User: How can a nanobody satisfy a site that mixes arginines, an acidic loop and nonpolar side chains? The target is a PIG-L family deacetylase from Alphaproteobacteria.

Target sequence: MTERYNAPLLAAAAAAPFATIDELSGGGAVLVLAPHPDDETLACGAAIAAAAEAEIEVRVAIVTDGSRSHRASARFPAERLAALRRREVTRAVGILSEGHVTPIWLGYTDLAAPEDEATFLELADRLGDLSGISAVWTTWGGDPHPDHLRTWRLALWLSARLGSQLWGCPVWGRLGTSWPVPRAMRRFASDPWRPRKARAVEAHVSQMTRLIDDDPDGFMMPPGLKTHFIATDEIFIRS

Starting nanobody: DVQLQASGGGSVQAGGSLRLSCVASQNISRLVKLGWYRQVPGSQRERVALIKVVYIEYAGSVEGRFTISRDNAKNSIYLQMNNLKPEDSAVYYCRAEGEDDYWGQGTQVTVSS

This is the structural model for those sequences.
Amino acid sequence: MTERYNAPLLAAAAAAPFATIDELSGGGAVLVLAPHPDDETLACGAAIAAAAEAEIEVRVAIVTDGSRSHRASARFPAERLAALRRREVTRAVGILSEGHVTPIWLGYTDLAAPEDEATFLELADRLGDLSGISAVWTTWGGDPHPDHLRTWRLALWLSARLGSQLWGCPVWGRLGTSWPVPRAMRRFASDPWRPRKARAVEAHVSQMTRLIDDDPDGFMMPPGLKTHFIATDEIFIRS
Amino acid sequence: DVQLQASGGGSVQAGGSLRLSCVASQNISRLVKLGWYRQVPGSQRERVALIKVVYIEYAGSVEGRFTISRDNAKNSIYLQMNNLKPEDSAVYYCRAEGEDDYWGQGTQVTVSS
Repeated sequence: MTERYNAPLLAAAAAAPFATIDELSGGGAVLVLAPHPDDETLACGAAIAAAAEAEIEVRVAIVTDGSRSHRASARFPAERLAALRRREVTRAVGILSEGHVTPIWLGYTDLAAPEDEATFLELADRLGDLSGISAVWTTWGGDPHPDHLRTWRLALWLSARLGSQLWGCPVWGRLGTSWPVPRAMRRFASDPWRPRKARAVEAHVSQMTRLIDDDPDGFMMPPGLKTHFIATDEIFIRS
Repeated sequence: DVQLQASGGGSVQAGGSLRLSCVASQNISRLVKLGWYRQVPGSQRERVALIKVVYIEYAGSVEGRFTISRDNAKNSIYLQMNNLKPEDSAVYYCRAEGEDDYWGQGTQVTVSS
């Protein structure tokens, strides 16, 4: 569907006010919840870079292992693909944060992100001390992907308990959604960090190239869409 | 567990059209790959059309002639096949992928010259 963007959403975003990094952080530390390795970079990589440069504490947690992007690959069975994608996101977050942030790898299976409160509690314990988190950034719940909706619900549950802000950053919602156009949007100007975001996007080699070429149904980011994520302002939807 | 029921196959002369349907037993909005594959006896199953989240890929041999679509309210996936050719004759299988990979039982398409 490289031929079609979610024009209503993108038009609303283009009319939205710009946010500063201080507004998006809520005055404290930020927790980023990424459903898959790459979502943190695609959705809010420029904002992560900006927060790190402003010396705002950022924690990046990767919820699922991305092991199902190339299910039919004999060269990259699930465990090997997960290990590769863990290395890719570690490199990408390192690029964005200039080495200051190592992502927390939660390791849930791709397409099986947590959905229930018992698992949310176990996950929250694994994240460690969350005092001081004033904003949660995650993918938008309107993204038409089950792990994005599940991670959105996790973020809602968690931010309510922390008393933090919650911002949803569309990835797939930029192409289409069944959700209404949201009212509380901000843009984050990505221009100053675009070269760094581009390098971080490219670090996700398994998703951005044909490195894994023995699964004809495997995921590869269309070049036009890759350019879109690098070149356009990031969208933050207030919950 | 997702059950897929494919239908709409049949016999048609070259140049004709068919519309395949695949009904899922549960909500397809939770599924990330939805598509149609076909198999000729003695050959491997090949991709015809696949919806990957929000974008669609077609096999080169069917591009411009076939259209895949989905209707989440009806838990259904469709394949509109126009300008059919004898080489399109095959058993057509629908596929859905979520936590597991699910396949329909197939529906026969026969295109006579």

Model: It has to pair charges and cover nonpolar surface at once. The structures here are models, so every effect on binding is a prediction rather than a measurement. Numbering runs sequentially along each chain, not by an antibody scheme.

At the start, binder K33, Y37, R47, K52 and R95 gather around target D217. CDR2 meets target P144, W172, L175 and P222, while CDR3 reaches target R68 and R71. Each design is compared with the parent sequence, the best so far.

User: What happens with K33→R in CDR1 and E97→L in CDR3?

Model: The design performs about the same in silico. Like lysine, R33 hydrogen-bonds to the backbone of target D217, and it also reaches that of S69. L97 still lies against target R71 but loses glutamate's salt bridge. Either both changes matter little or they offset each other. Neither is kept.

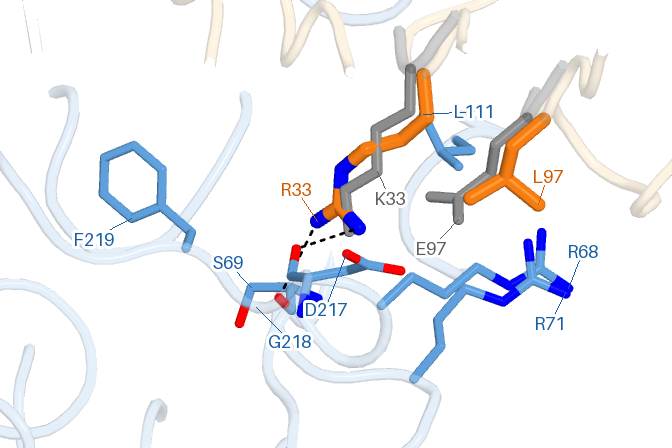
K33→R and E97→L near target S69, R71 and D217, with old side chains gray, new ones orange and target residues blue. In every panel, a dashed line is a polar contact in that particular model; the text follows the consensus of the predictions, so the two can differ.

User: And V54→A in CDR2?

Model: The modelled interface improves. Alanine keeps valine's contact with target L175. Elsewhere, binder E57 now touches target M1, and binder R30 trades its salt bridge with target E115 for contact with L149. The smaller side chain may let the nanobody settle differently, though the contacts give no clear cause. This becomes the parent sequence.

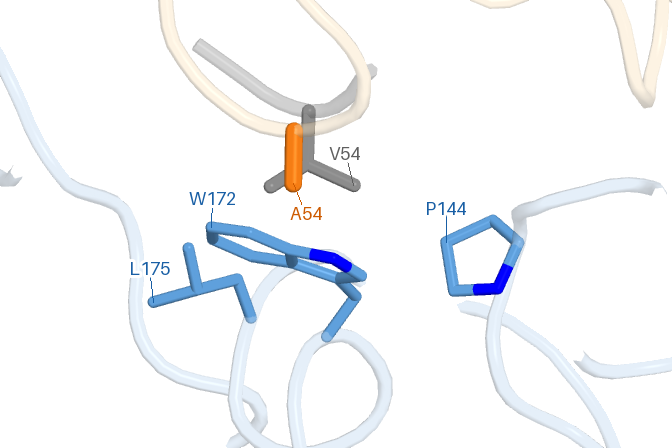
V54→A beside target P144, W172 and L175.

User: What about R30→E in CDR1 with E99→W in CDR3?

Model: This pair is expected to enhance affinity, and both substitutions carry forward. R30 was touching target L149, whereas E30 forms a salt bridge with R150, in a helix. W99 retains the backbone hydrogen bonds to target R68 and R71 and lays its indole against R68, T109 and L111. Charge matching and added nonpolar burial are both plausible contributors, and their shares cannot be separated.

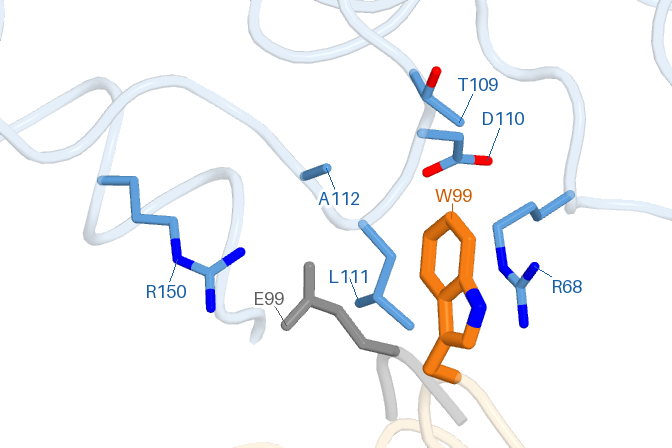
E99→W among target R68, T109, L111 and R150.

User: How does V32→I in CDR1 fare alongside W99→Y?

Model: Predicted affinity is essentially unchanged. I32 adds target L111 to valine's contacts with H145 and P146. Y99 keeps the backbone hydrogen bonds and the contacts with target R68 and L111, exchanging T109 for A112. Each residue stays in its chemical class, which may explain the tie. The parent sequence stands.

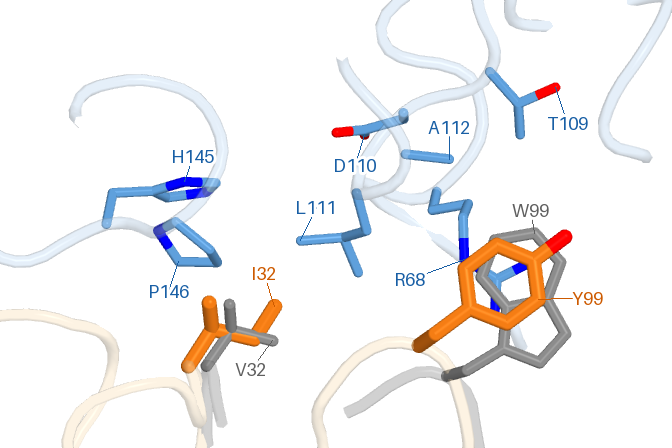
V32→I and W99→Y near target R68, L111, H145 and P146.

User: What do L50→M and Y55→N do in CDR2?

Model: The design underperforms in silico and is dropped. L50 rests against target D217, but M50 finds no lasting partner, and binder Y37 loses its hydrogen bond to that aspartate. N55 touches target M1 in place of tyrosine's E3 and P222. Binder V53 and A54 pick up target F219, apparently without making up for these losses. Either substitution could be responsible.

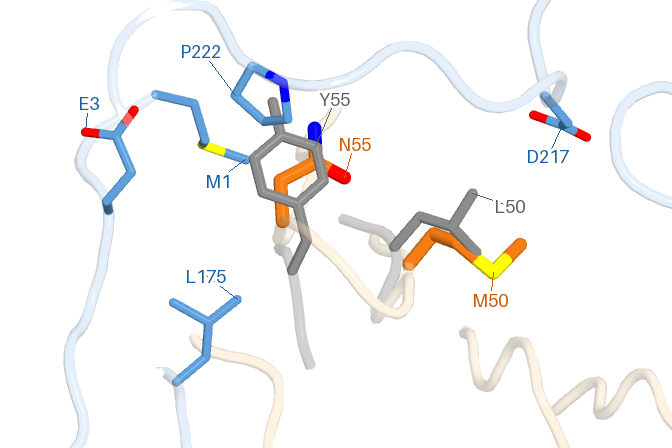
L50→M and Y55→N near target M1, E3, D217 and P222.

User: And Y55→D with Y58→W, also in CDR2?

Model: The modelled interface deteriorates sharply, so the parent sequence stays. No reliable binding arrangement emerges, leaving no new contacts to read. Y55 lies against target E3 and P222, where a carboxylate might be repelled or poorly solvated. Y58 only grazes target M1 and R4, but its replacement cannot be cleared of blame.

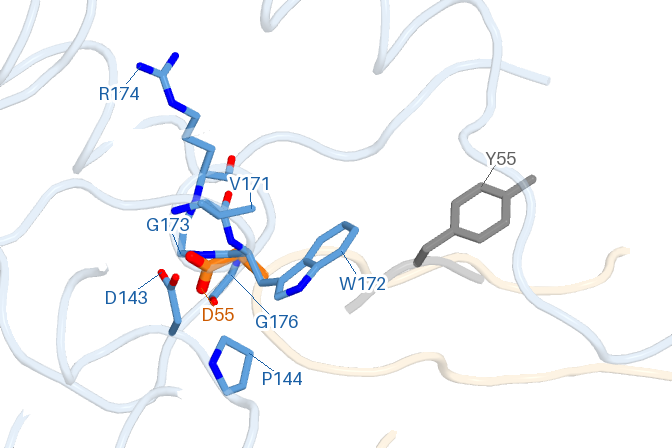
Y55→D laid onto the parent's pose, near target P144, V171 and W172.

User: What does V53→A do in the same loop?

Model: It is expected to reduce affinity greatly and is not kept. V53 nestles against target P144, H145 and W172, and with alanine the complex cannot be modelled with confidence. Valine's branched side chain probably fills a space that a methyl group cannot. The same trim that helps at neighbouring position 54 is costly here.

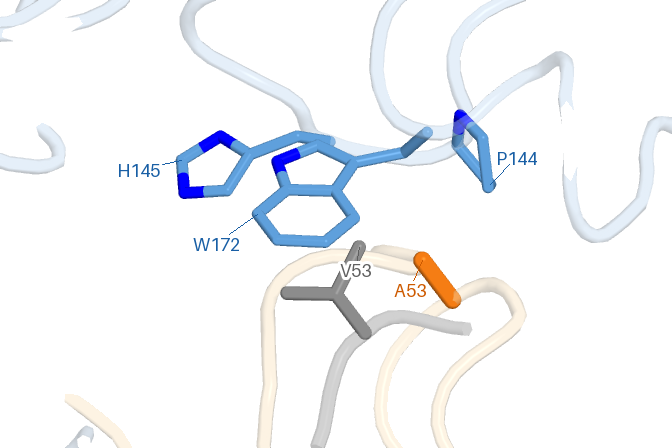
V53→A laid onto the parent's pose, beside target P144, H145 and W172.

User: How about K33→Y?

Model: This design badly underperforms in silico and is set aside. Lysine hydrogen-bonds to the backbone of target D217, whereas the tyrosine variant has no dependable placement on the target. Losing that bond or crowding the loop with a rigid ring could explain it, and this design alone cannot say which.

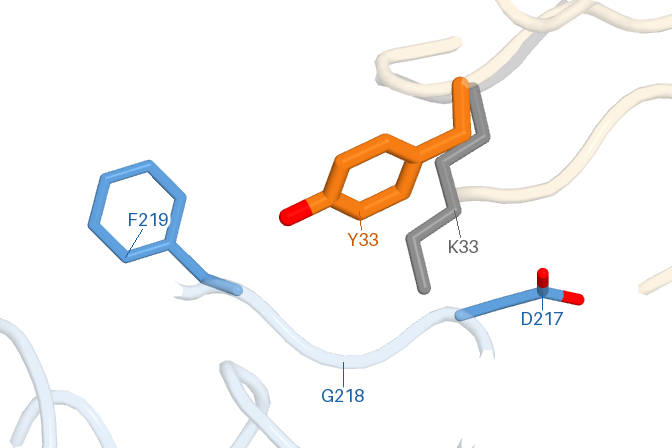
K33→Y laid onto the parent's pose, near target D217, G218 and F219.

User: What follows from K52→Y in CDR2 plus R95→K in CDR3?

Model: The modelled interface holds about level. K52 touches target D217 and hydrogen-bonds to the backbone there and at G218. Y52 instead leans on target W172 and F219, so aromatic contact may compensate for the lost polar bonds. K95 preserves arginine's salt bridge with D217, although binder L50 loses touch with that residue. The parent sequence is retained.

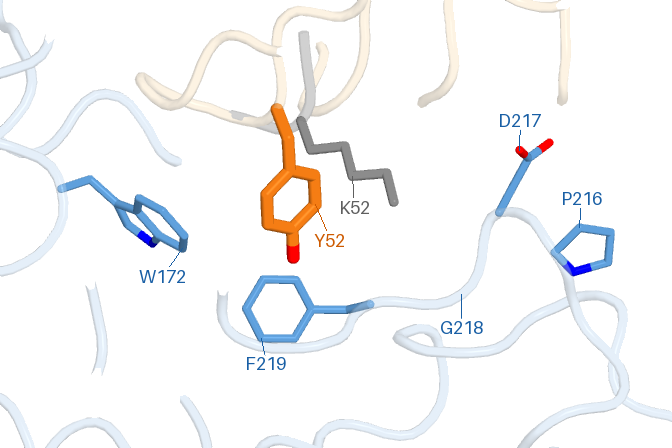
K52→Y among target W172, D217, G218 and F219.

User: And L50→H together with A54→Y?

Model: A large drop in affinity is predicted, and neither is adopted. H50 hardly reaches target D217, which leucine contacts, while Y54 still meets L175. Binder E30 loses its salt bridge with target R150, binder K52 loses part of its hold on the D217 loop, and binder R95 ends up near the like charge of target R71. One or both rings may be pushing the nanobody out of register.

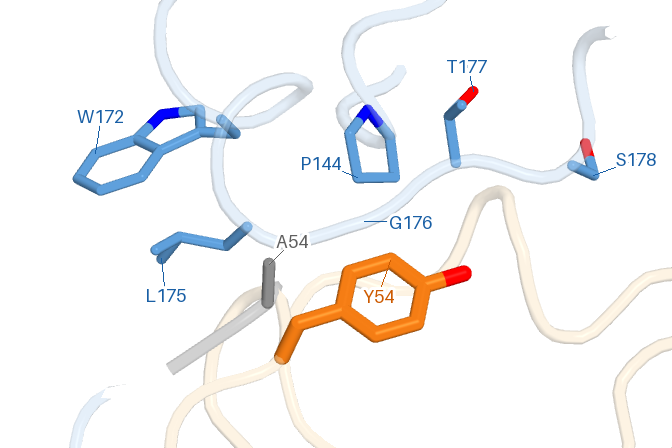
A54→Y near target P144, W172 and L175.

User: What about D100→Y and D101→A in CDR3?

Model: The modelled interface deteriorates markedly, and the pair is discarded. Position 100 only brushes the target with either residue. D101, however, forms a salt bridge with target R71 that alanine cannot replace, and the bridge from binder R95 to target D217 also disappears. Removing two negative charges beside target arginines is a plausible cause, though the tyrosine's bulk could matter too.

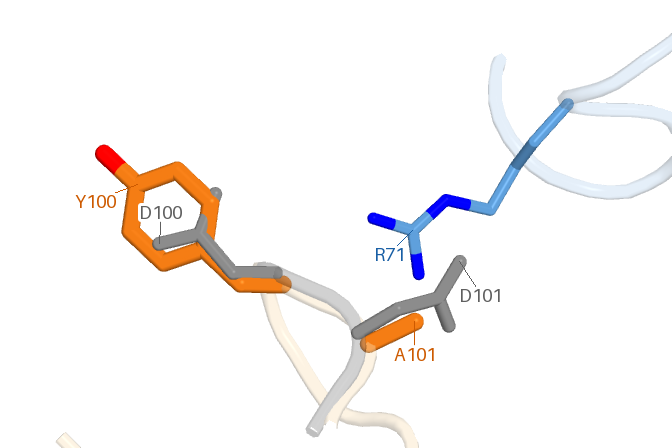
D100→Y and D101→A beside target R71.

User: How does L50→Y do by itself?

Model: It underperforms in silico by a wide margin, so leucine stays. Tyrosine scarcely meets target D217, binder V53 loses target H145, and binder W99 loses its backbone hydrogen bond to target R71. Binder R95 again approaches that arginine. Since methionine and histidine also contact D217 poorly, leucine's particular shape seems to suit this spot.

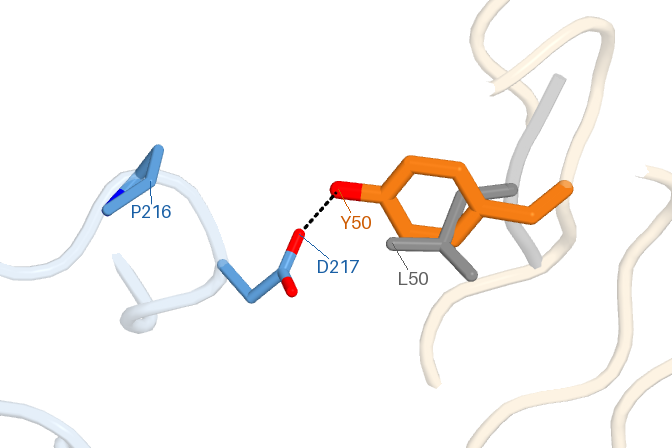
L50→Y near target P216 and D217.

User: What happens with Y55→I and E97→M?

Model: The design outperforms the parent sequence in silico and replaces it. Where tyrosine touched target E3 and P222, I55 sits among W172, F219, P222 and L225, a nonpolar cluster well suited to a branched hydrocarbon. M97 stays against target R71 without the salt bridge. Leucine does likewise in the earlier tied design, which points toward I55 as the source of the gain, but neither substitution is tested alone.

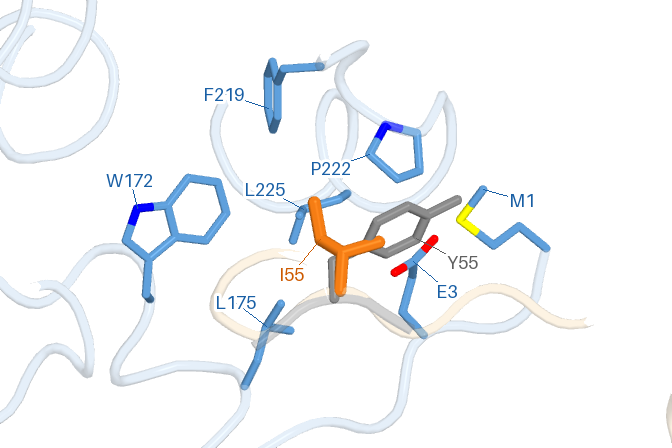
Y55→I among target E3, W172, F219, P222 and L225.

User: And D100→N?

Model: No appreciable change in affinity is expected, and the parent sequence remains. Aspartate and asparagine both just skim target R71, so this charge appears dispensable. That suggests the earlier double substitution suffers from losing D101 or from placing a large ring at position 100.

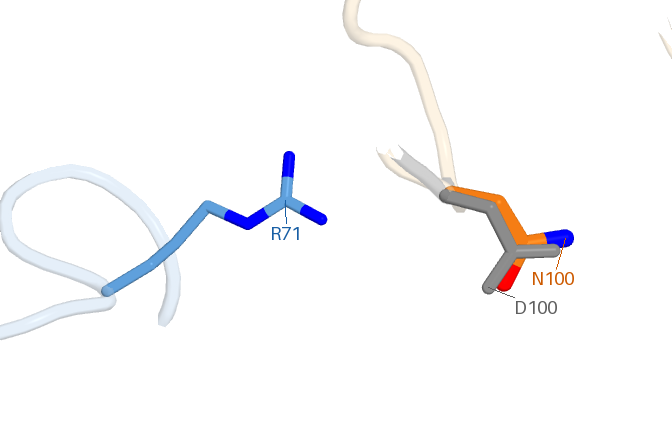
D100→N beside target R71.

User: What does K33→T do?

Model: It roughly matches the parent sequence in silico and is not carried forward. Threonine gives up lysine's hydrogen bond to the backbone of target D217 and makes no consistent contact of its own. The bond therefore seems optional, and tyrosine's problem here is more likely its bulky ring.

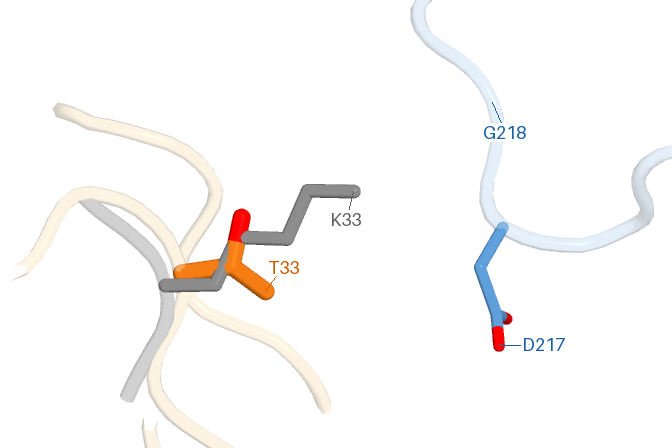
K33→T near target D217 and G218.

User: How about I55→Q with I56→V in CDR2?

Model: The modelled interface deteriorates severely, and both are rejected. The variant has no trustworthy docked position. I55 contacts target W172, F219, P222 and L225, while I56 only brushes M1. A polar amide in that nonpolar cluster is the likelier cause, although the valine's effect is not isolated.

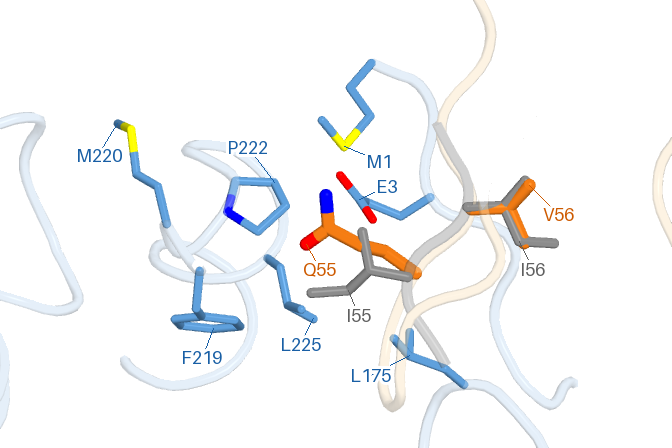
I55→Q and I56→V laid onto the parent's pose, near target M1, F219, P222 and L225.

User: Which design comes out best overall?

Model: The one carrying R30→E, V54→A, Y55→I, E97→M and E99→W. It far outperforms the starting nanobody in silico, and its interface is modelled with confidence.

Its sequence is: DVQLQASGGGSVQAGGSLRLSCVASQNISELVKLGWYRQVPGSQRERVALIKVAIIEYAGSVEGRFTISRDNAKNSIYLQMNNLKPEDSAVYYCRAMGWDDYWGQGTQVTVSS

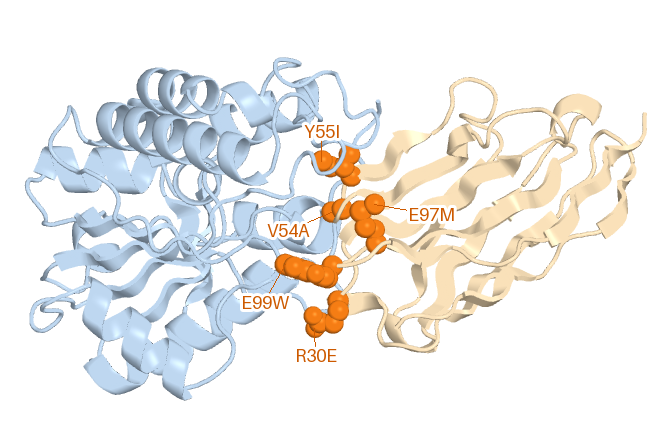
The whole final complex, with the target pale blue, the binder pale orange and side chains that differ from the start as orange spheres.

User: So what does this target want from a binder?

Model: The predictions favor closely fitted nonpolar side chains in CDR2: valine at 53 against target P144, H145 and W172, a small alanine at 54 beside L175, and isoleucine at 55 among W172, F219, P222 and L225.

Around target D217, they favor leucine at binder position 50, with Y37, R47 and a positive residue at 95 supplying hydrogen bonding and salt bridges. Position 33 accepts lysine, threonine and apparently arginine, and 52 may trade its polar bonds for aromatic contact.

Elsewhere, the better models place an acid at binder position 30 opposite target R150, a branched hydrocarbon at 32 against H145 and P146, and an aromatic at 99 against R68 and L111. Near target R71, position 97 can be nonpolar and 100 uncharged, while binder D101 is probably worth keeping.

The predictions argue against trimming 53 to alanine and against rings at 33 or 50. Polar or acidic replacements at 55 and a large ring at 54 also look unfavorable, though that evidence comes only from paired substitutions.